Editing a minibinder against a phage tail assembly protein

The target is a phage tail assembly protein from Desulfovibrio, or possibly one domain of it. Its binding site spans helices and loops, mixing hydrophobic surfaces with acidic side chains.

Target sequence: MATPTFKPLDVEPDSSRSAVVILNYPVQLADRQLAEVTMRRPNMGDLLDHEPKAPDDVASELELIGILCGLKPSEMRLLDATDYARLQDQYVRFRAVPKP

Starting minibinder, 93 residues: SKSKAEILAEAAERSLAKLREASEDPDMTEEDMRALAKIVLLRAGLWLPDQARILGPAGAEETRRMEELFERLIREVEKILAGFEERQAARAQ

The predicted pose of the binder on its target:
């Protein structure tokens, strides 16, 4: 029986300062081909400066994840949807609270 | 202006409407349906705790209301997925 992730924030935390996500579908940017993305851990300034107005505020989410990855919104929009979902998953891992 | 609980309720309703519409698409796969449901729950699940921290102890009643809304959202998403999978199973026979 298929169910959604019942506890989306019950994911394995990532305590590192950055993470590399290899794209399944590389993207041709204006100045380079993008085959992997390095995401840095968000700080409180990032969260406050890009706070979504609502849970489904995709524009704010895309902007925040883009800033963590060093990508402009126009570049983020070129990602395959499944690769964006993988970046979203990594963002969740950075937000997850470690357990002792 | 709207309370955070009202914002959450409206976003949940929009998300559920889209999820129901997707579940009725004859080309929709189980894998894609699960992915859409996951995204809906992830977004709400990250947003709610952030808003609760901003509200602080003075906003405890509104936080409780948001938590009730989120639990309801989970149940509604599960209903949509279960209905989708029943229809998929019926078509496979």
């Amino acid at each position: 029986m298929a169910t959604p992730t019942f506890k989306p924030l019950d994911v394995e935390p990532d305590s590192s300062r950055s993470a590399v996500v290899i794209l399944n579908y590389p993207v041709q940017l204006a100045d380079r081909q993008l085959a992997e993305v390095t995401m840095r851990r968000p700080n409180m300034g990032d969260l406050l400066d890009h706070e979504p107005k609502a849970p489904d505020d995709v524009a704010s989410e895309l902007e925040l994840i883009g800033i963590l990855c060093g990508l402009k919104p126009s570049e983020m929009r070129l990602l395959d949807a499944t690769d964006y979902a993988r970046l979203q998953d990594q963002y969740v891992r950075f937000r997850a609270v470690p357990k002792p | 202006s709207k309370s955070k609980a009202e914002i959450l309720a409206e976003a949940a309703e929009r998300s559920l409407a889209k999820l129901r519409e997707a579940s009725e698409d004859p080309d929709m796969t189980e894998e894609d349906m699960r992915a859409l449901a996951k995204i809906v729950l992830l977004r709400a699940g990250l947003w709610l705790p952030d808003q609760a921290r901003i509200l602080g102890p003075a906003g405890a009643e509104e936080t409780r209301r948001m938590e009730e809304l989120f639990e309801r959202l989970i149940r509604e998403v599960e209903k949509i997925l279960a209905g989708f999978e029943e229809r998929q199973a019926a078509r496979a026979q």

The binder's first two helices face the site, including the target loop from Glu51 to Asp57. Structures and outcomes here are computed, with each verdict set by a model's interface score rather than an experiment. Each trial edits the parent sequence, meaning the best design so far.

Trial 1: what does A11S/A44F do?

Prediction: The score is essentially unchanged, so the parent sequence stays. In helix 1, Ser11 keeps alanine's contact with target Pro55 and adds hydrogen bonds to target Asp56. In helix 2, Phe44 rests against that proline, which alanine only grazed. Extra contacts do not guarantee improvement.

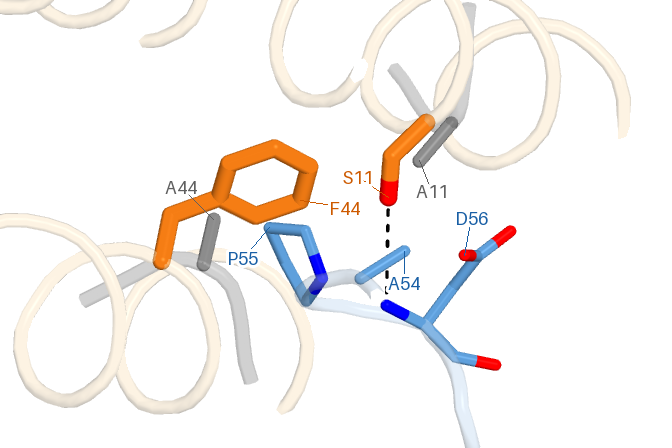
A11S/A44F, with old side chains gray, new ones orange, and target Ala54, Pro55 and Asp56 blue. The close-ups each come from a single predicted structure, whose polar contacts are dashed; the description keeps to bonds found in a majority of the models.

Trial 2: how does R14K/A37M fare?

Prediction: It is far inferior by the score. Lys14 retains arginine's salt bridge from helix 1 to target Asp56, and binder position 37 makes no stable contact either way. The contacts do not explain the drop.

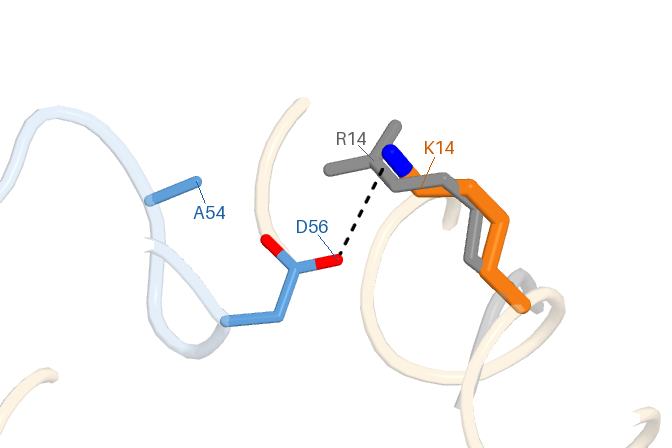
R14K beside target Ala54 and Asp56.

Trial 3: what about R14L/S15E?

Prediction: Binding is predicted to weaken sharply, and the binder cannot be placed reliably. Leucine cannot form a salt bridge with target Asp56, while glutamate replaces a serine that brushed the same acid. Attraction may have given way to repulsion.

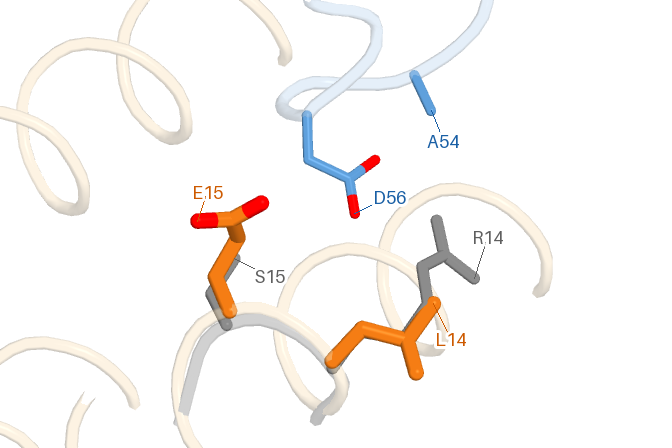
R14L/S15E overlaid on the earlier pose, near target Ala54 and Asp56.

Trial 4: what follows from A37V/W47Q?

Prediction: The variant is much inferior by the score, with no trustworthy binding geometry. Binder Trp47, in helix 2, lies along target residues Pro52 to Pro55 and hydrogen bonds to the Pro52 backbone. Glutamine probably cannot replace that broad aromatic surface, though A37V may contribute.

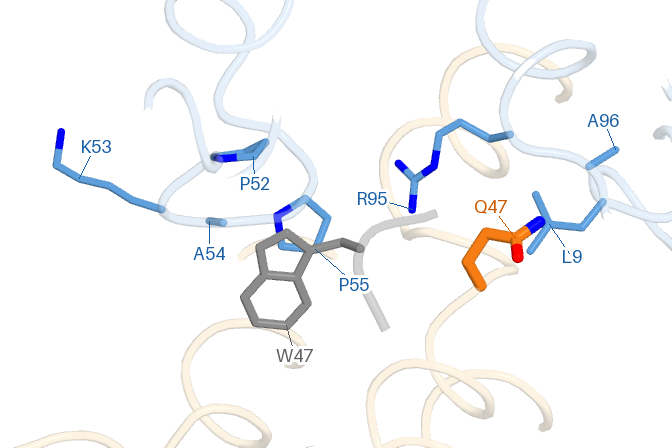
W47Q overlaid on the earlier pose, beside target Pro52 through Pro55.

Trial 5: how does R34Y/R43H compare?

Prediction: It is predicted to weaken binding greatly. In helix 2, Arg43's salt bridge to target Glu61 becomes a hydrogen bond from the shorter, mostly neutral histidine, a likely cost. Binder Tyr34 only skims target Phe6, where arginine had no lasting contact.

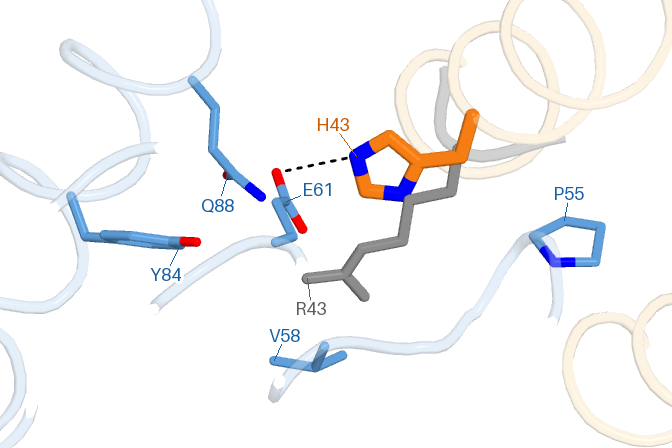
R43H with target Pro55, Val58 and Glu61.

Trial 6: what happens with L46W/E85V?

Prediction: This pair is far inferior by the score. Leu46, in helix 2, nestles against target Leu9, Tyr91 and Arg95; tryptophan instead meets target Glu61, Tyr91 and Val92. The binder shifts, and its previously unengaged position 85, in helix 3, reaches target Met1. The large ring may not fit leucine's place.

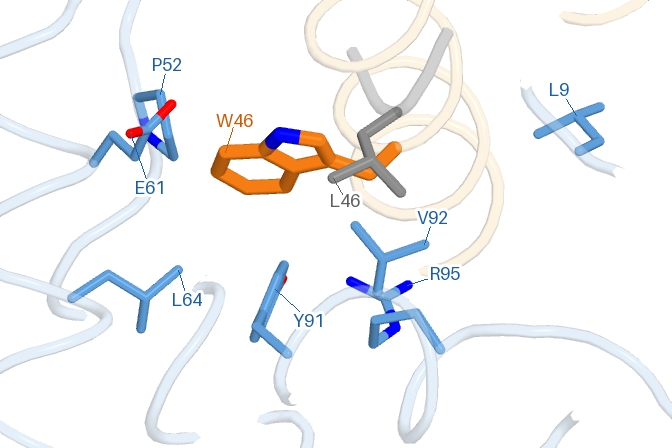
L46W among target Leu9, Glu61, Tyr91, Val92 and Arg95.

Trial 7: what is the effect of E30Q/R43F?

Prediction: Modelled binding weakens severely, leaving the binder's placement uncertain. Binder Glu30 has no steady partner to lose, but phenylalanine removes the charge that pairs with target Glu61. Alongside R43H, this suggests that position 43 needs its positive charge.

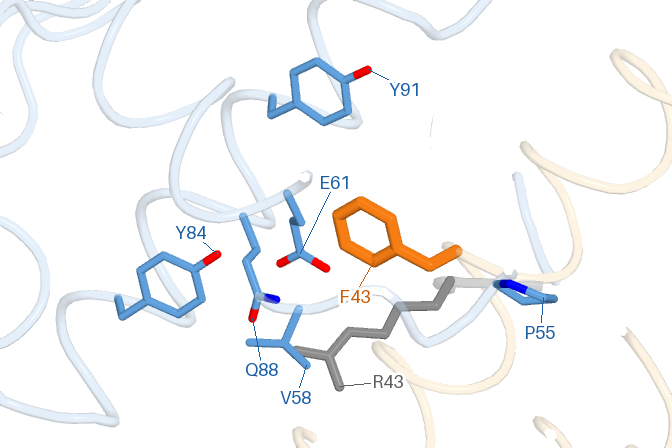
R43F near target Val58, Glu61 and Tyr84.

Trial 8: where does W47L/I54R land?

Prediction: It scores far below the parent sequence, and no dependable pose emerges. Leucine is hydrophobic but lacks tryptophan's breadth and its hydrogen bond to target Pro52. Binder Ile54 only brushes target Glu51, and its replacement cannot be judged separately here.

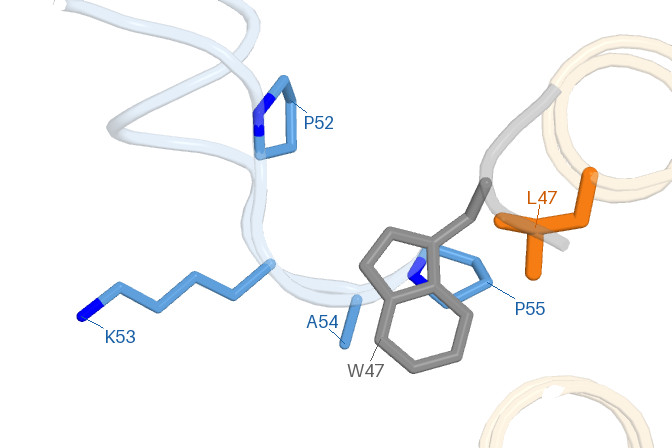
W47L against target Pro52 through Pro55.

Trial 9: what does I7A/A44E change?

Prediction: The pair is predicted to weaken binding substantially, with no reliable docking arrangement. Alanine shortens binder Ile7, which leans from helix 1 onto target Ala54. Binder Glu44 introduces a charge near nonpolar target Pro55. Either could be responsible.

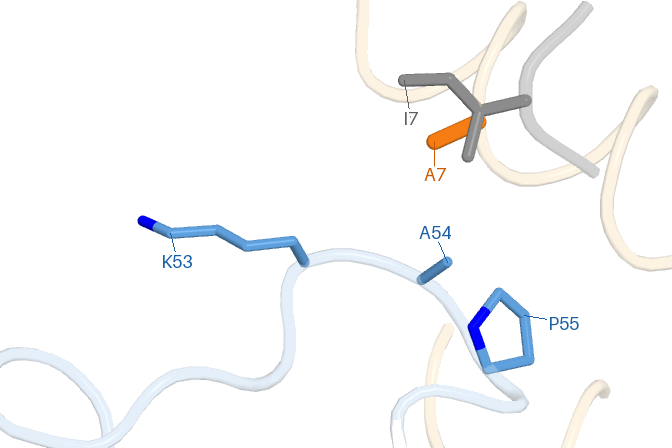
I7A beside target Lys53, Ala54 and Pro55.

Trial 10: how does R14I/R53I perform?

Prediction: By the score it is greatly inferior, and its pose is unresolved. Replacing binder Arg53 removes a possible repulsion with target Arg95, but replacing binder Arg14 sacrifices the bridge to target Asp56. Any relief seems to be outweighed.

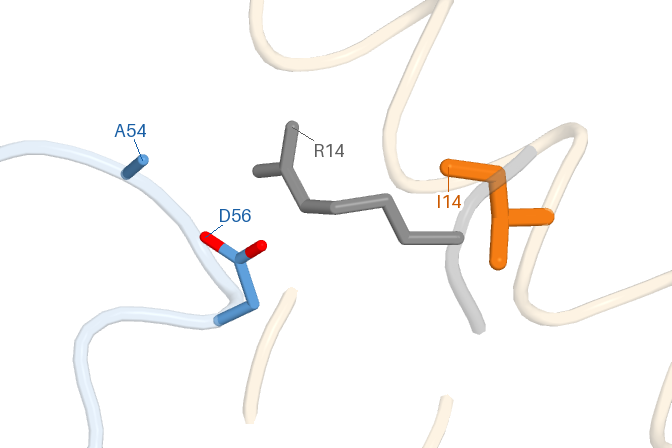
R14I near target Ala54 and Asp56.

Trial 11: what comes of L42N/E85R?

Prediction: It is predicted to strengthen binding and becomes the parent sequence. In helix 2, Leu42 touched target Val92; asparagine keeps that contact and hydrogen bonds to target Gln88 and Asp89. A small amide appears to suit this polar patch. Binder position 85 stays off the interface, although its charge reversal could matter. Elsewhere, binder Glu31 gains a hydrogen bond to target Tyr25, while binder Gln51 loses one to target Glu51.

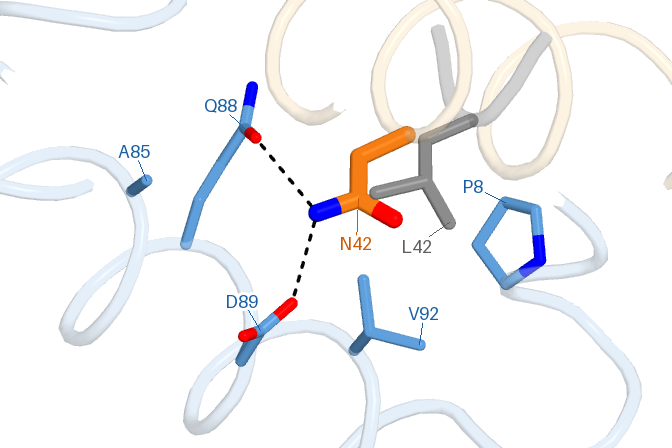
L42N with target Gln88, Asp89 and Val92.

Trial 12: what about A35D/E78I?

Prediction: Expected binding falls steeply. Ala35, in helix 2, sits against target Ala81 and Thr82, whereas aspartate meets target Ala85, and the hydrogen bond to target Tyr25 disappears. A charge may be unwelcome in this close fit. Binder Ile78 newly touches target Pro4 without rescuing the pair.

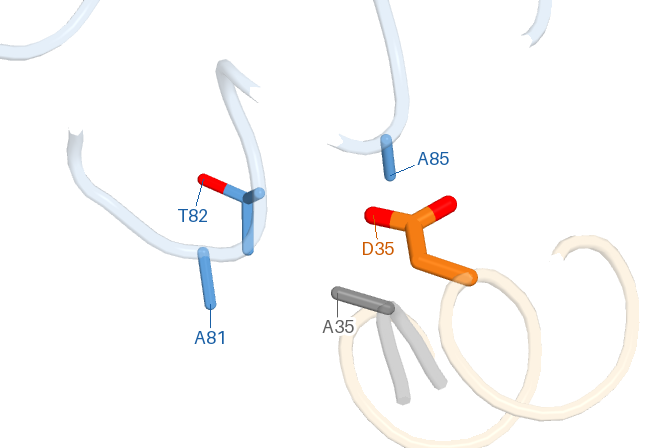
A35D beside target Ala81, Thr82 and Ala85.

Trial 13: how does K38H/I54R fare?

Prediction: It is superior by the score, and both helix 2 edits carry forward. His38 trades lysine's salt bridge with target Asp89 for a hydrogen bond and adds contact with target Phe6. Binder Arg54 turns a glancing contact with target Glu51 into a salt bridge. Either could help, and the result points to W47L as the likelier problem in trial 8.

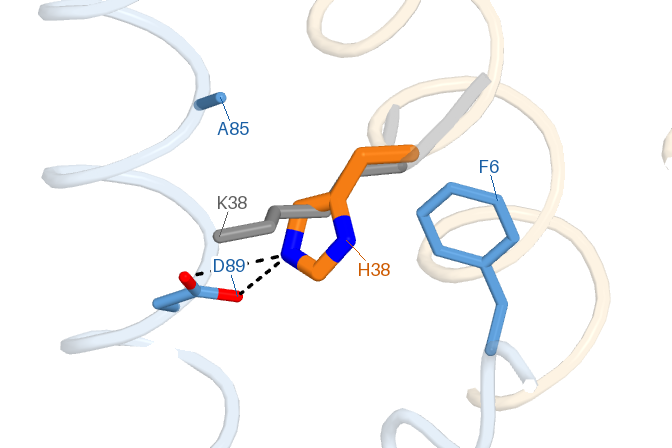
K38H with target Phe6, Ala85 and Asp89.

Trial 14: what does R34E/A44F do?

Prediction: Binding is predicted to strengthen, so both edits join the parent sequence. Binder Phe44 again covers target Pro55, which alanine scarcely reached, while binder position 34 has no persistent contact before or after. Aromatic rings pair well with proline, but A44F also appeared in neutral trial 1, so it cannot take sole credit.

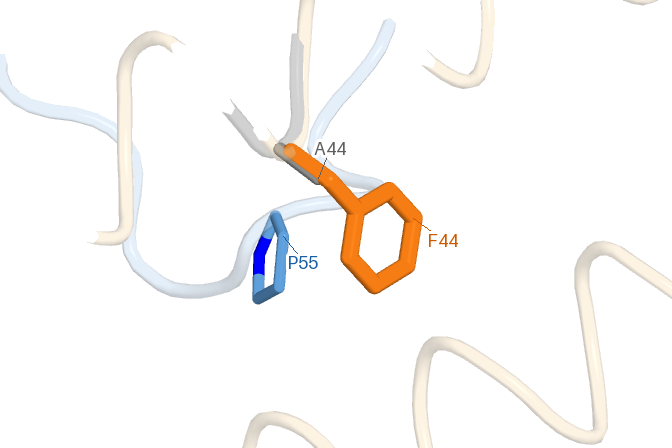
A44F next to target Pro55.

Trial 15: what happens with L46N/W47M?

Prediction: The result is far inferior by the score. Binder Asn46 keeps target Val92 but loses leucine's contacts with target Leu9, Tyr91 and Arg95. Binder Met47 still touches target Ala54 and Pro55, yet gives up both packing and hydrogen bonding at Pro52. Together they probably erode a hydrophobic anchor.

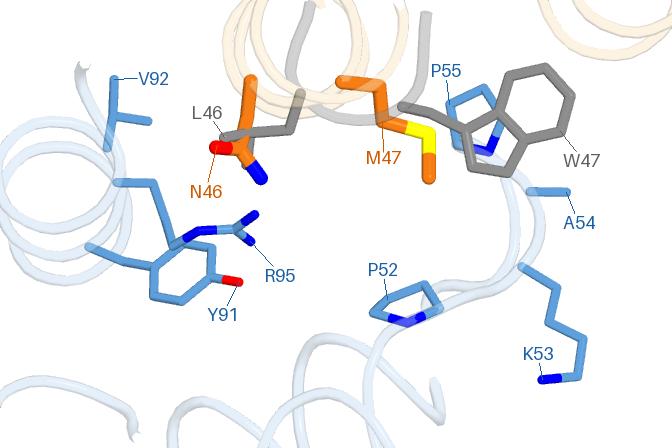
L46N/W47M among target Pro52, Pro55, Tyr91, Val92 and Arg95.

Trial 16: how does E31T/R54S compare?

Prediction: It scores about level, and the parent sequence is retained. Binder Thr31 loses glutamate's hydrogen bond to target Tyr25 and most of its contact with target Thr82. Binder Ser54 drops the bridge to target Glu51. These interactions appear dispensable, hinting that K38H mattered more in trial 13.

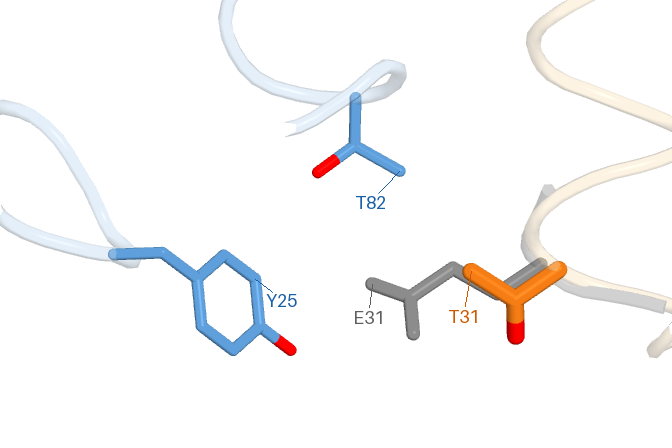
E31T near target Tyr25 and Thr82.

Trial 17: what is the effect of A11V/N42Q?

Prediction: It is predicted to weaken binding greatly. Binder Val11 keeps alanine's contacts with target Pro55 and Asp56. Binder Gln42 still hydrogen bonds to target Asp89, but swaps the bond to target Gln88 for one to the Pro8 backbone and leaves Phe6. Binder Ile7 and Arg43 also lose packing, so added bulk at either edited position may disturb the fit.

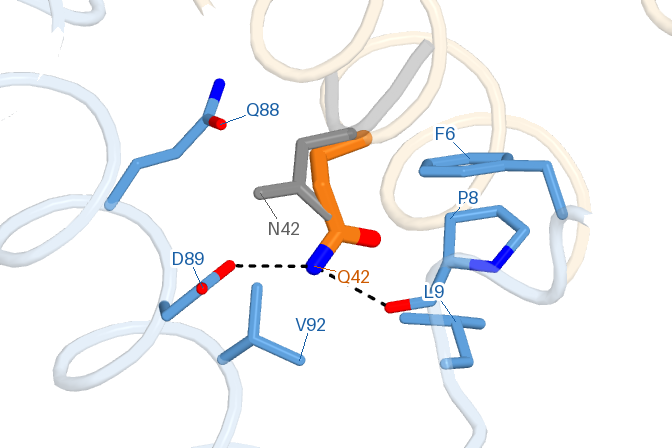
N42Q among target Phe6, Pro8, Gln88 and Asp89.

The best design comes from trial 14. It carries R34E/K38H/L42N/A44F/I54R/E85R and is far superior to the start by the score, with a confidently predicted interface.

Final sequence: SKSKAEILAEAAERSLAKLREASEDPDMTEEDMEALAHIVLNRFGLWLPDQARRLGPAGAEETRRMEELFERLIREVEKILAGFRERQAARAQ

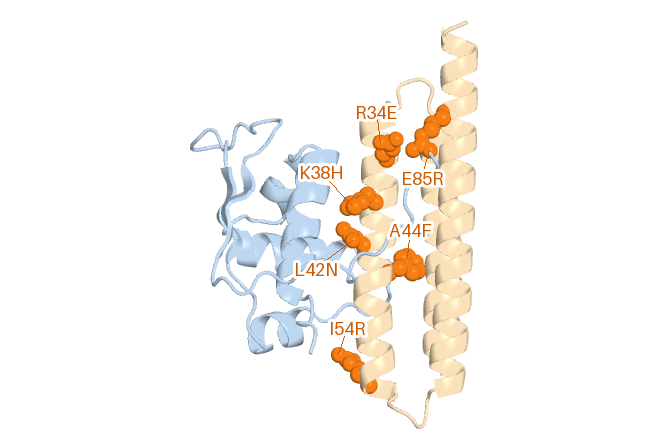
The final complex, with the target pale blue, the binder pale orange and side chains changed from the start as orange spheres.

The predictions favor an interface carried by binder helix 2, with support from helix 1, though paired edits make each preference an inference. The binder's Trp47 supplies a broad ring and a hydrogen bond donor for the target's proline-bearing loop, while its Leu46 provides a medium-sized hydrophobic side chain against target Leu9 and Tyr91. Arginines at binder positions 14 and 43 meet target Asp56 and Glu61. The better-scoring binders also place Asn42 and His38 by target Asp89, and Phe44 against target Pro55.

The predictions favor keeping binder positions 11 and 35 small and position 7 large and hydrophobic, while 31 and 54 look more tolerant. They argue against replacing Trp47 or either anchoring arginine, making position 46 bulky or polar, lengthening Asn42, or putting acids at positions 15, 35 or 44.